Biochemist: The target is a 2Fe-2S ferredoxin-type domain-containing protein from Pseudomonadota: MVRVTFVDVHGVEQAVAGEGDLSLMELAKANGIDGIAADCGGACSCATCLVHVDPAWVDRTGAPDDVEYAMLDMVSDVAGDTSRLACQIRLTPALDGLRVVVAQQ

The starting nanobody, numbered straight along the chain rather than by an antibody scheme, is: EVQLVESGGGLVQPGGSLRLSCAASGFNFDDRYMSWVRQAPGKGLEWVATISGYTGTTDYVDSVKGRFTISRDNAKKSLYLQMNSLRAEDTAVYYCARNKIRSREVDYRGQGTLVTVSS

The predicted pose of the binder on its target:
Amino acid sequence: MVRVTFVDVHGVEQAVAGEGDLSLMELAKANGIDGIAADCGGACSCATCLVHVDPAWVDRTGAPDDVEYAMLDMVSDVAGDTSRLACQIRLTPALDGLRVVVAQQ
Amino acid sequence: EVQLVESGGGLVQPGGSLRLSCAASGFNFDDRYMSWVRQAPGKGLEWVATISGYTGTTDYVDSVKGRFTISRDNAKKSLYLQMNSLRAEDTAVYYCARNKIRSREVDYRGQGTLVTVSS
């Protein structure tokens, strides 16, 4: 069981939980988190699942790989060093308590 | 498009001070590590200093510690380098640079501003 707090595009905190086998994007979709469209379904070919990871959690979510980095660079007016694509973050017990902010589009 | 525009370079005597500025646009400046790098005549690029956007944490090459201060103003989308106690070996073209996401590697730099430290 991995608990995650999303701050949606309206600034509303939504605390949800899921099994540790999901991606963060899958958890968000399963719980109706506003602002995560995930148009490509997690294929890392769009940036519609962009989140900003709370600074306290950035190191624990790992670094983007080259493909994710390229997608983040395509939206560099929004993306920064705290940003990840939610589809690329696998939920693990180590991420229990994770906090992310849904990026404004 | 990403733009980084440096200013503030010039001729200064040893022991003097200069403040370099960099205007940034076209990206999420507030949440990006930024660096100053320099290139002395006939030499390769040397990293000088880095500042985090989200923690404000700074780091410096040993040769400038205690003399140079990197800072940023996120409201103005500006990066600064205060250079004190300048030495002849600080003579270089100074570049404002954006780091790759979560990296010490740079992916963009400006045209540079020349600093000459000479009697």

Structural biologist: Every structure and binding outcome here comes from computation, not experiment.

Biochemist: Will R98Y with R102K let the nanobody engage the target more strongly?

Structural biologist: No, it is predicted to engage far less strongly. Both arginines are in CDR3. R98 forms a salt bridge with target D73, while R102 hydrogen-bonds to the target backbone at V58, G62 and D81. Tyrosine lacks the charge, and lysine offers fewer hydrogen bonds. The mutant has no reliable pose, and either loss could be responsible.

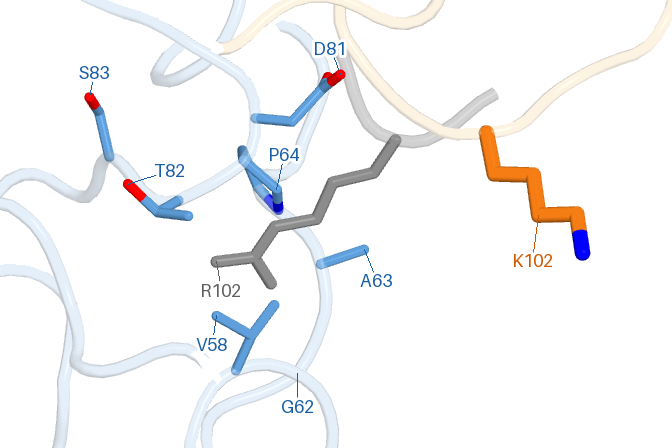
R102K is overlaid on the template's pose, with the old side chain gray, the new one orange, and target residues including V58, G62 and D81 blue. Here and below, any dashes link polar atoms that lie close in one sampled model; the description keeps to bonds found in a majority of the models.

Biochemist: Tell me if R32T compromises binding.

Structural biologist: Yes, predicted binding is severely compromised. R32, in CDR1, rests against G80 in a target loop. Short, branched threonine may not reach that far, though the mutant cannot be placed well enough to tell.

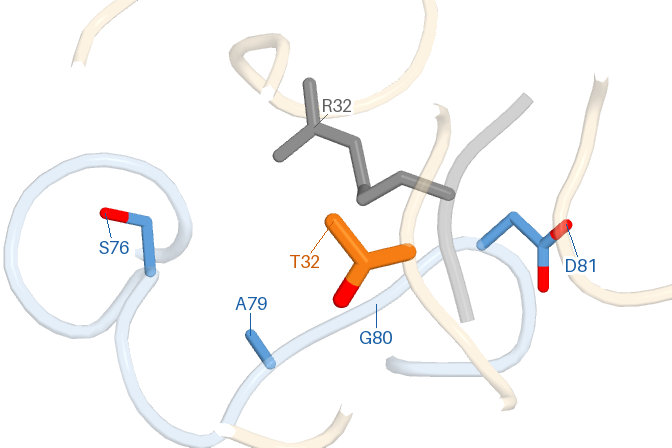
R32T is shown beside target S76, A79, G80 and D81.

Biochemist: So if I introduce R102M and D107W, does binding go down?

Structural biologist: Yes, it drops sharply in the prediction. Methionine cannot supply the side-chain hydrogen bonds of R102. Replacing D107, also in CDR3, removes a negative charge near target D73, but gives up the group that hydrogen-bonds to target Y69. No dependable pose emerges, and I cannot separate the two effects.

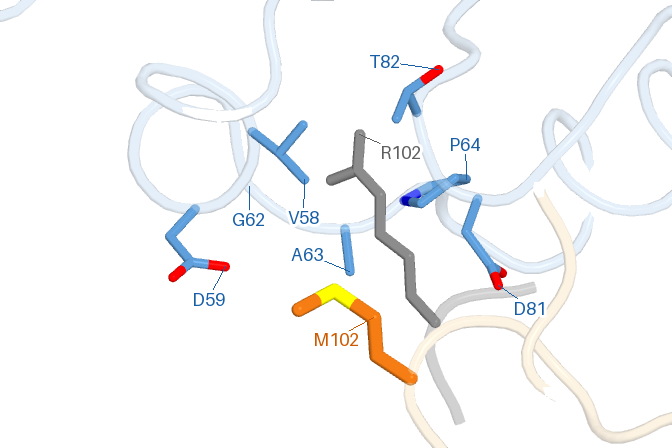
R102M is overlaid on the template's pose near target V58, G62, P64 and D81.

Biochemist: Would I101Y be considered an affinity-maturing change?

Structural biologist: No, predicted affinity stays about flat. I101, in CDR3, lies against target Y69 and G80. Tyrosine keeps both, reaches target L72 and A79, and hydrogen-bonds to the L72 backbone. Binder R32 also gains a salt bridge with target D81, while binder R102 loses touch with target P64. A ring evidently fits, but the extra contacts bring no net gain, so the starting design remains the template.

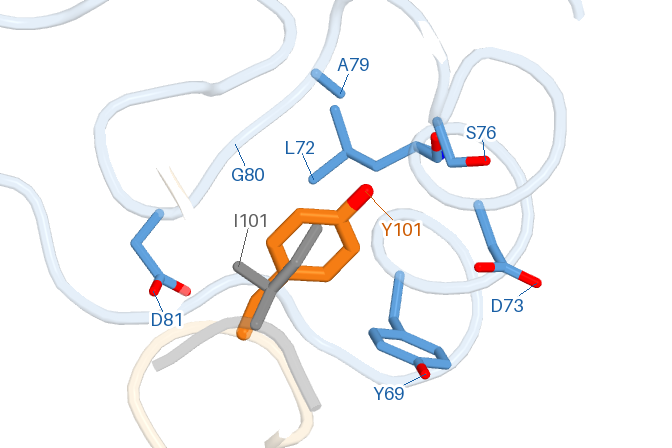
I101Y is shown with target Y69, L72, A79 and G80.

Biochemist: What do Y54K and I101G together do to binding?

Structural biologist: They greatly weaken modelled binding. Y54, in CDR2, covers target P55, D81 and T82, and lysine replaces its flat ring with a flexible, charged chain. Glycine removes the side chain that meets target Y69 and G80. Lost packing at either site is plausible, but the mutant's placement is uncertain.

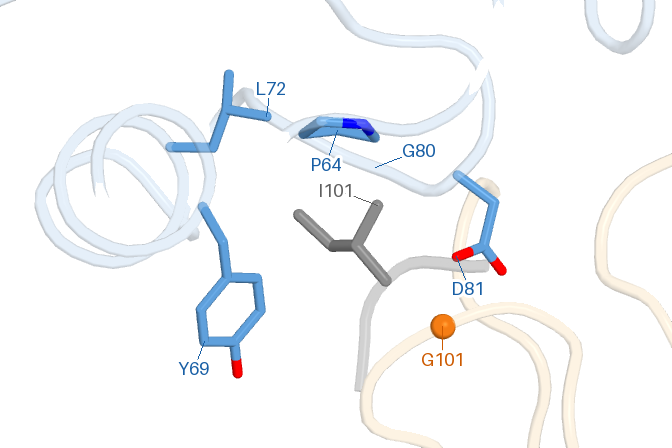
I101G is overlaid on the template's pose beside target Y69, L72 and G80.

Biochemist: Will R98N let the binder engage the target more strongly?

Structural biologist: No, far less strongly, according to the prediction. Asparagine is short and neutral, so it cannot reproduce the salt bridge to target D73. There is no trustworthy pose to inspect, but this single change suggests that the arginine's charge, reach or both matter.

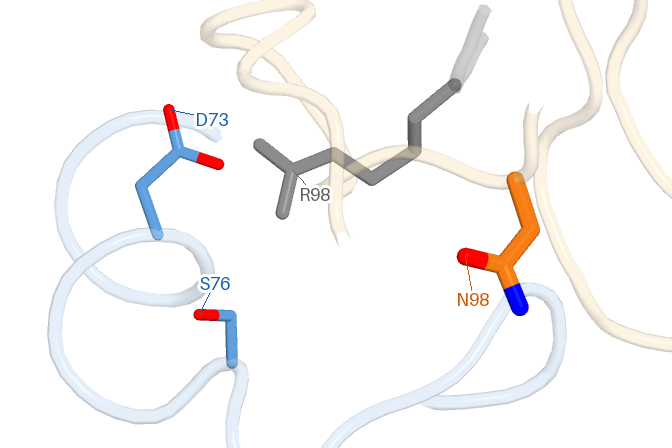
R98N is shown near target D73 and S76.

Biochemist: Tell me if K100F with R102I compromises binding.

Structural biologist: Yes, computed binding is badly compromised. K100, in CDR3, leans on target Y69, which a phenylalanine could do in principle. Isoleucine, however, has no polar group to replace the side-chain hydrogen bonds of R102, and the mutant finds no convincing pose. All three replacements of R102 so far fare badly, but each comes with another change.

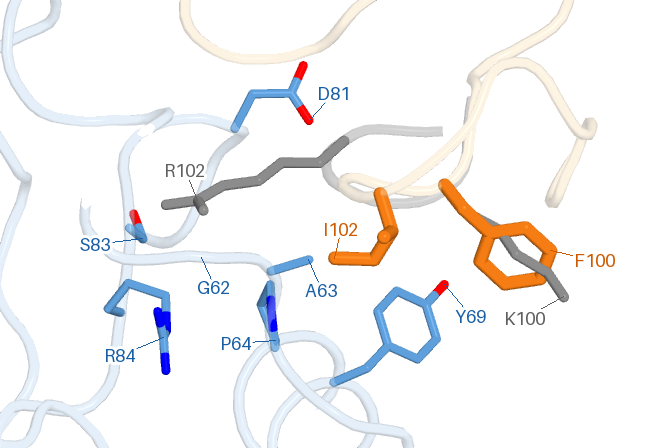
R102I and K100F are overlaid on the template's pose near target P64, Y69, D81 and R84.

Biochemist: So if I introduce N28F, does binding go down?

Structural biologist: No, predicted binding goes up. N28, in CDR1, touches target V78 and A79 and hydrogen-bonds to the backbone of S76 and V78. Phenylalanine instead sits against target H52 and V78, and its main chain pairs with that of D77. Binder R32 trades its contact with target G80 for hydrogen bonds to S76 and the A79 backbone, and binder R98 gains a salt bridge with target D77. The nonpolar side chain may seat the loops better along this helical stretch. This mutant becomes the template.

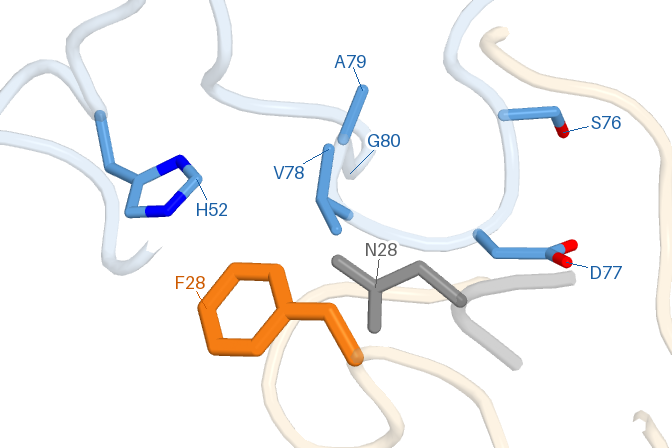
N28F is shown with target H52, S76, D77, V78 and A79.

Biochemist: Would R98K count as an affinity-maturing change?

Structural biologist: No, it erodes predicted affinity. In this template, R98 pairs with target D77. Lysine keeps the positive charge, yet the mutant cannot be positioned reliably. Charge alone seems insufficient, perhaps because arginine reaches farther and can offer a carboxylate two hydrogen bonds at once.

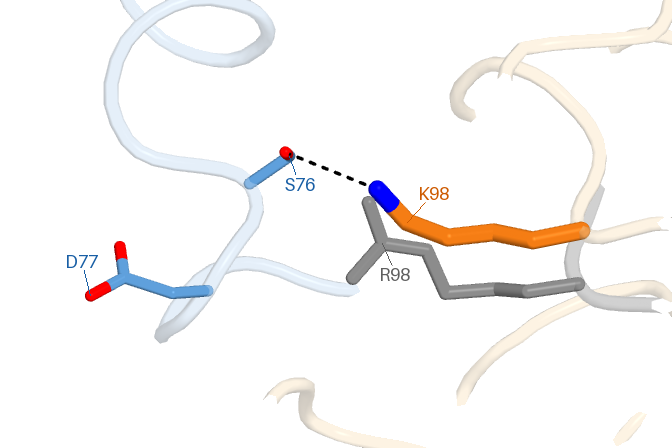
R98K is shown beside target S76 and D77.

Biochemist: What does R32A combined with R98L do to binding?

Structural biologist: It is expected to weaken binding greatly. Alanine cannot make the hydrogen bonds from R32 to target S76 and A79, and leucine cannot form the salt bridge to target D77. Two neighboring polar attachments go at once, and the resulting pose is unresolved.

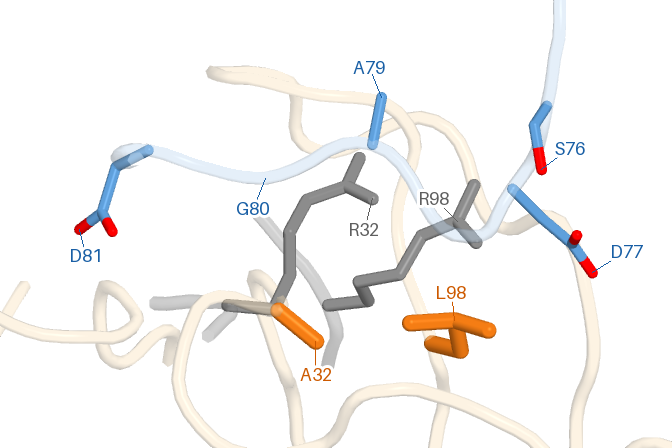
R32A and R98L are shown near target S76, D77 and A79.

Biochemist: Will R32A alone let the binder engage more strongly?

Structural biologist: No, modelled engagement is far weaker. Even with R98 present, no clear pose emerges. As with threonine earlier, a short side chain seems unable to stand in for an arginine that reaches the target backbone around S76 and A79.

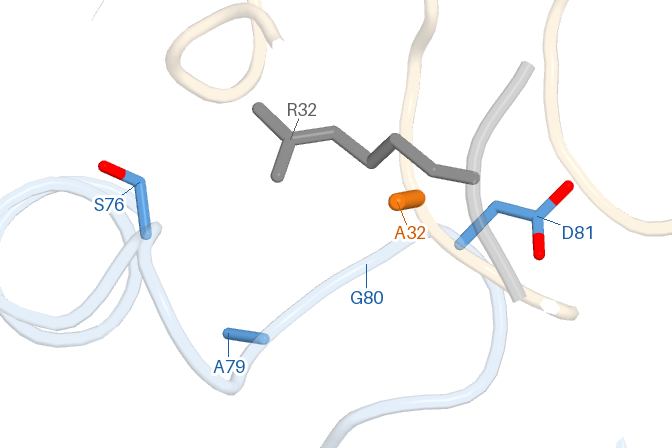
R32A is shown with target S76, A79, G80 and D81.

Biochemist: Tell me if D31Y with I101T compromises binding.

Structural biologist: Yes, heavily, in the prediction. D31, in CDR1, nestles against target G80, D81 and T82, hydrogen-bonding to the latter two. Tyrosine may be too bulky there. Threonine also shrinks the nonpolar surface that I101 now presents to target Y69, L72, S76 and A79. The mutant's contacts are uncertain, and neither change can be singled out.

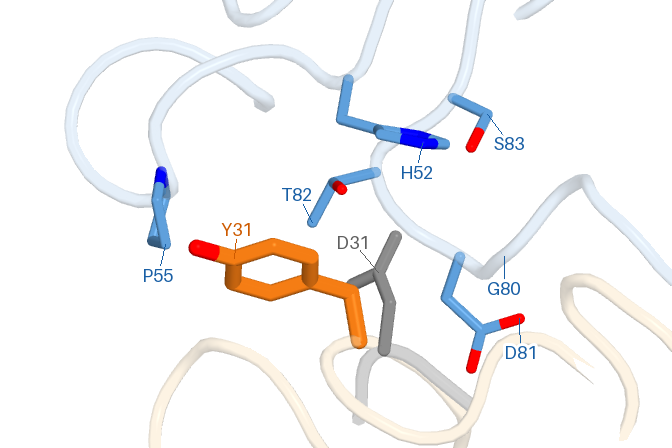
D31Y is shown beside target G80, D81 and T82.

Biochemist: So if I introduce G26R and F28L, does binding go down?

Structural biologist: No, it is predicted to go up. Both changes are in CDR1. Position 26 only grazes target D77, whether glycine or arginine. Leucine keeps the main-chain hydrogen bond to D77 but loses the ring's packing against target H52 and V78, while binder R32 regains contact with target G80. These contacts do not clearly explain the gain or show which change brings it. Both enter the template.

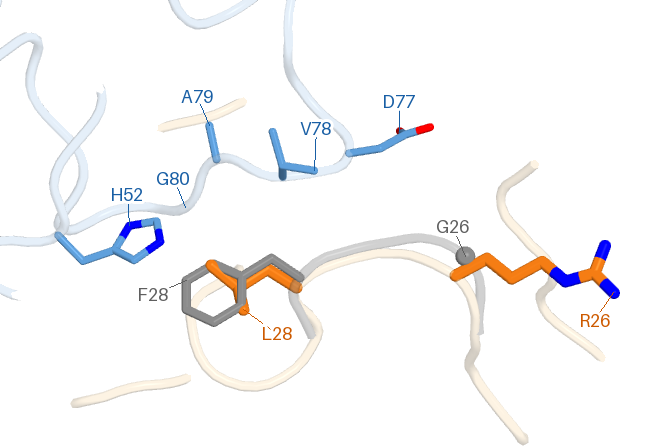
F28L and G26R are shown with target H52, D77, V78 and A79.

Biochemist: Would F27W be considered affinity-maturing?

Structural biologist: No, computed affinity erodes sharply. Either ring at this CDR1 position rests on target D77, but with tryptophan, neighboring L28 loses its main-chain hydrogen bond to D77 while picking up contact with target A79. Binder Y54 also comes away from target D81. The larger ring may push the loop out of alignment.

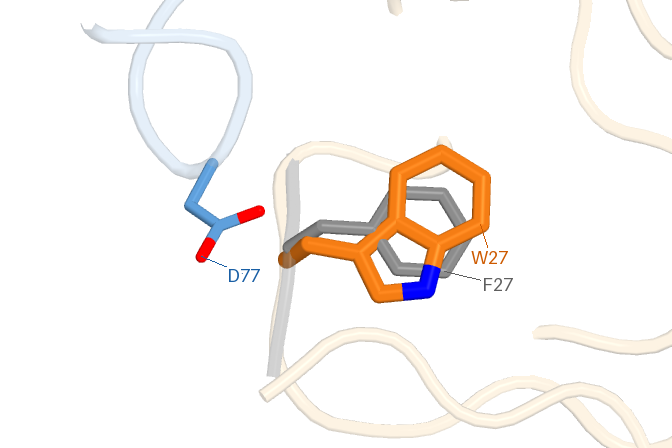
F27W is shown beside target D77.

Biochemist: What does Y33K do to binding?

Structural biologist: It strengthens predicted binding. Y33, in CDR1, lies against target D81 and hydrogen-bonds to it through the binder's main chain. Lysine keeps that bond and gives up the packing, while binder L28 gains contact with target A79. A positive charge near acidic D81 may help, although no salt bridge appears. The template now includes K33.

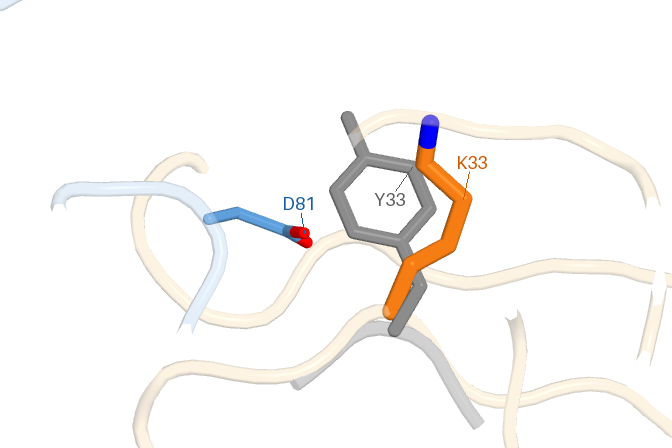
Y33K is shown beside target D81.

Biochemist: Will D31E let the binder engage the target more strongly?

Structural biologist: No, it is modelled to engage far less strongly. Glutamate retains contact with target G80 and T82, the main-chain pairing with D81 and the hydrogen bond to the T82 side chain. It loses aspartate's packing against D81 and its side-chain hydrogen bonds to the backbone of D81 and T82. The charge is unchanged, so the extra methylene probably carries the carboxylate past the spot where it can accept those bonds.

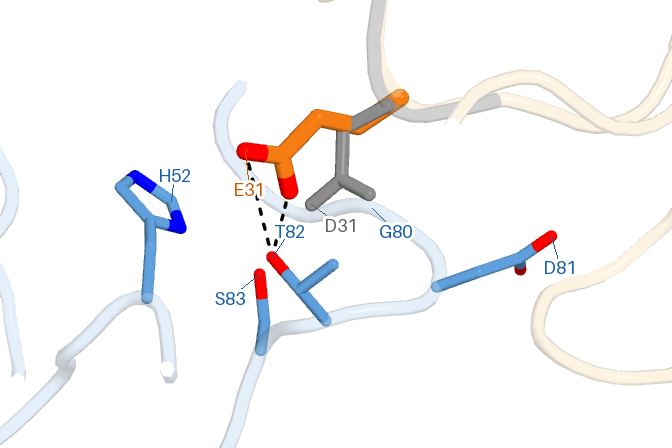
D31E is shown with target G80, D81 and T82.

Biochemist: Tell me if I101K compromises binding.

Structural biologist: Yes, predicted binding suffers greatly. I101 fits against target Y69, L72, A79 and G80, a largely nonpolar patch. The mutant has no credible pose, but burying a charge there would probably be costly. That fits the earlier tolerance of tyrosine, which is large but uncharged.

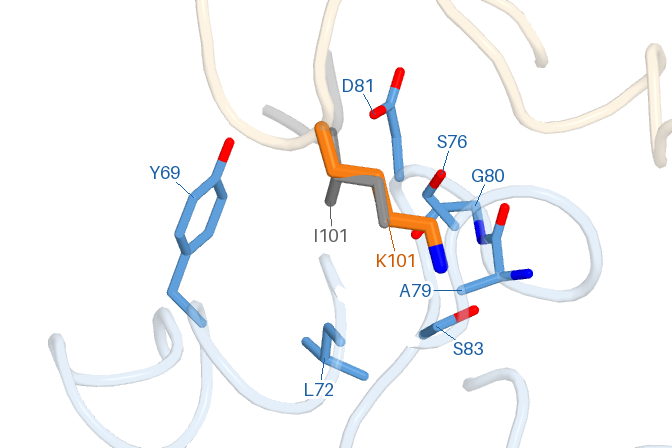
I101K is overlaid on the template's pose among target Y69, L72, A79 and G80.

Biochemist: Which design comes out best overall?

Structural biologist: The one carrying G26R, N28L and Y33K relative to the start. Its predicted binding is far better than the starting design's, and its interface is modelled with confidence. Its sequence is: EVQLVESGGGLVQPGGSLRLSCAASRFLFDDRKMSWVRQAPGKGLEWVATISGYTGTTDYVDSVKGRFTISRDNAKKSLYLQMNSLRAEDTAVYYCARNKIRSREVDYRGQGTLVTVSS

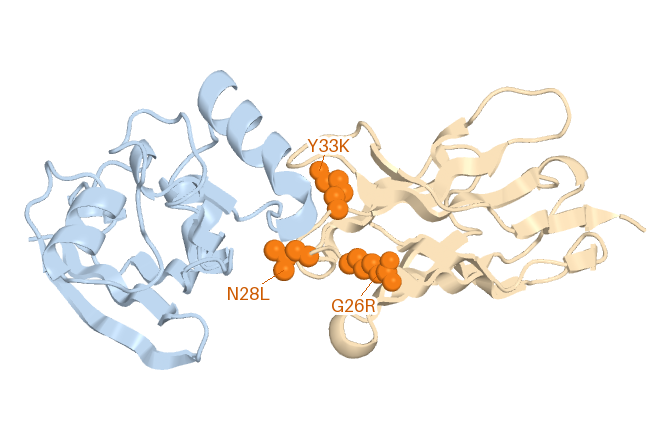
The whole final complex shows the target in pale blue and the binder in pale orange, with the changed side chains R26, L28 and K33 as orange spheres.

Biochemist: What does this target want from a binder?

Structural biologist: The predictions favor a binder that follows the target from S76 to T82, making many of its hydrogen bonds to the backbone. In CDR1, they favor a short aspartate at 31 for target D81 and T82, and an arginine at 32 for target S76, A79 and G80. They prefer phenylalanine to tryptophan at 27, lysine to tyrosine at 33, and a nonpolar residue at 28 with its main chain paired to target D77. Leucine at 28 and arginine at 26 are supported only as a pair.

In CDR3, they favor arginine at 98 for target D77, and a sizeable uncharged residue at 101, isoleucine or tyrosine, for the patch around target Y69 and L72. Binder Y54 and R102 both contact target D81 and look worth keeping, although neither is changed alone.

They argue against shortening R32 or R98, placing lysine at 101, and enlarging 27 or 31. Even conservative changes such as D31E, R98K and F27W lower predicted binding, so length and shape appear to matter here as well as charge.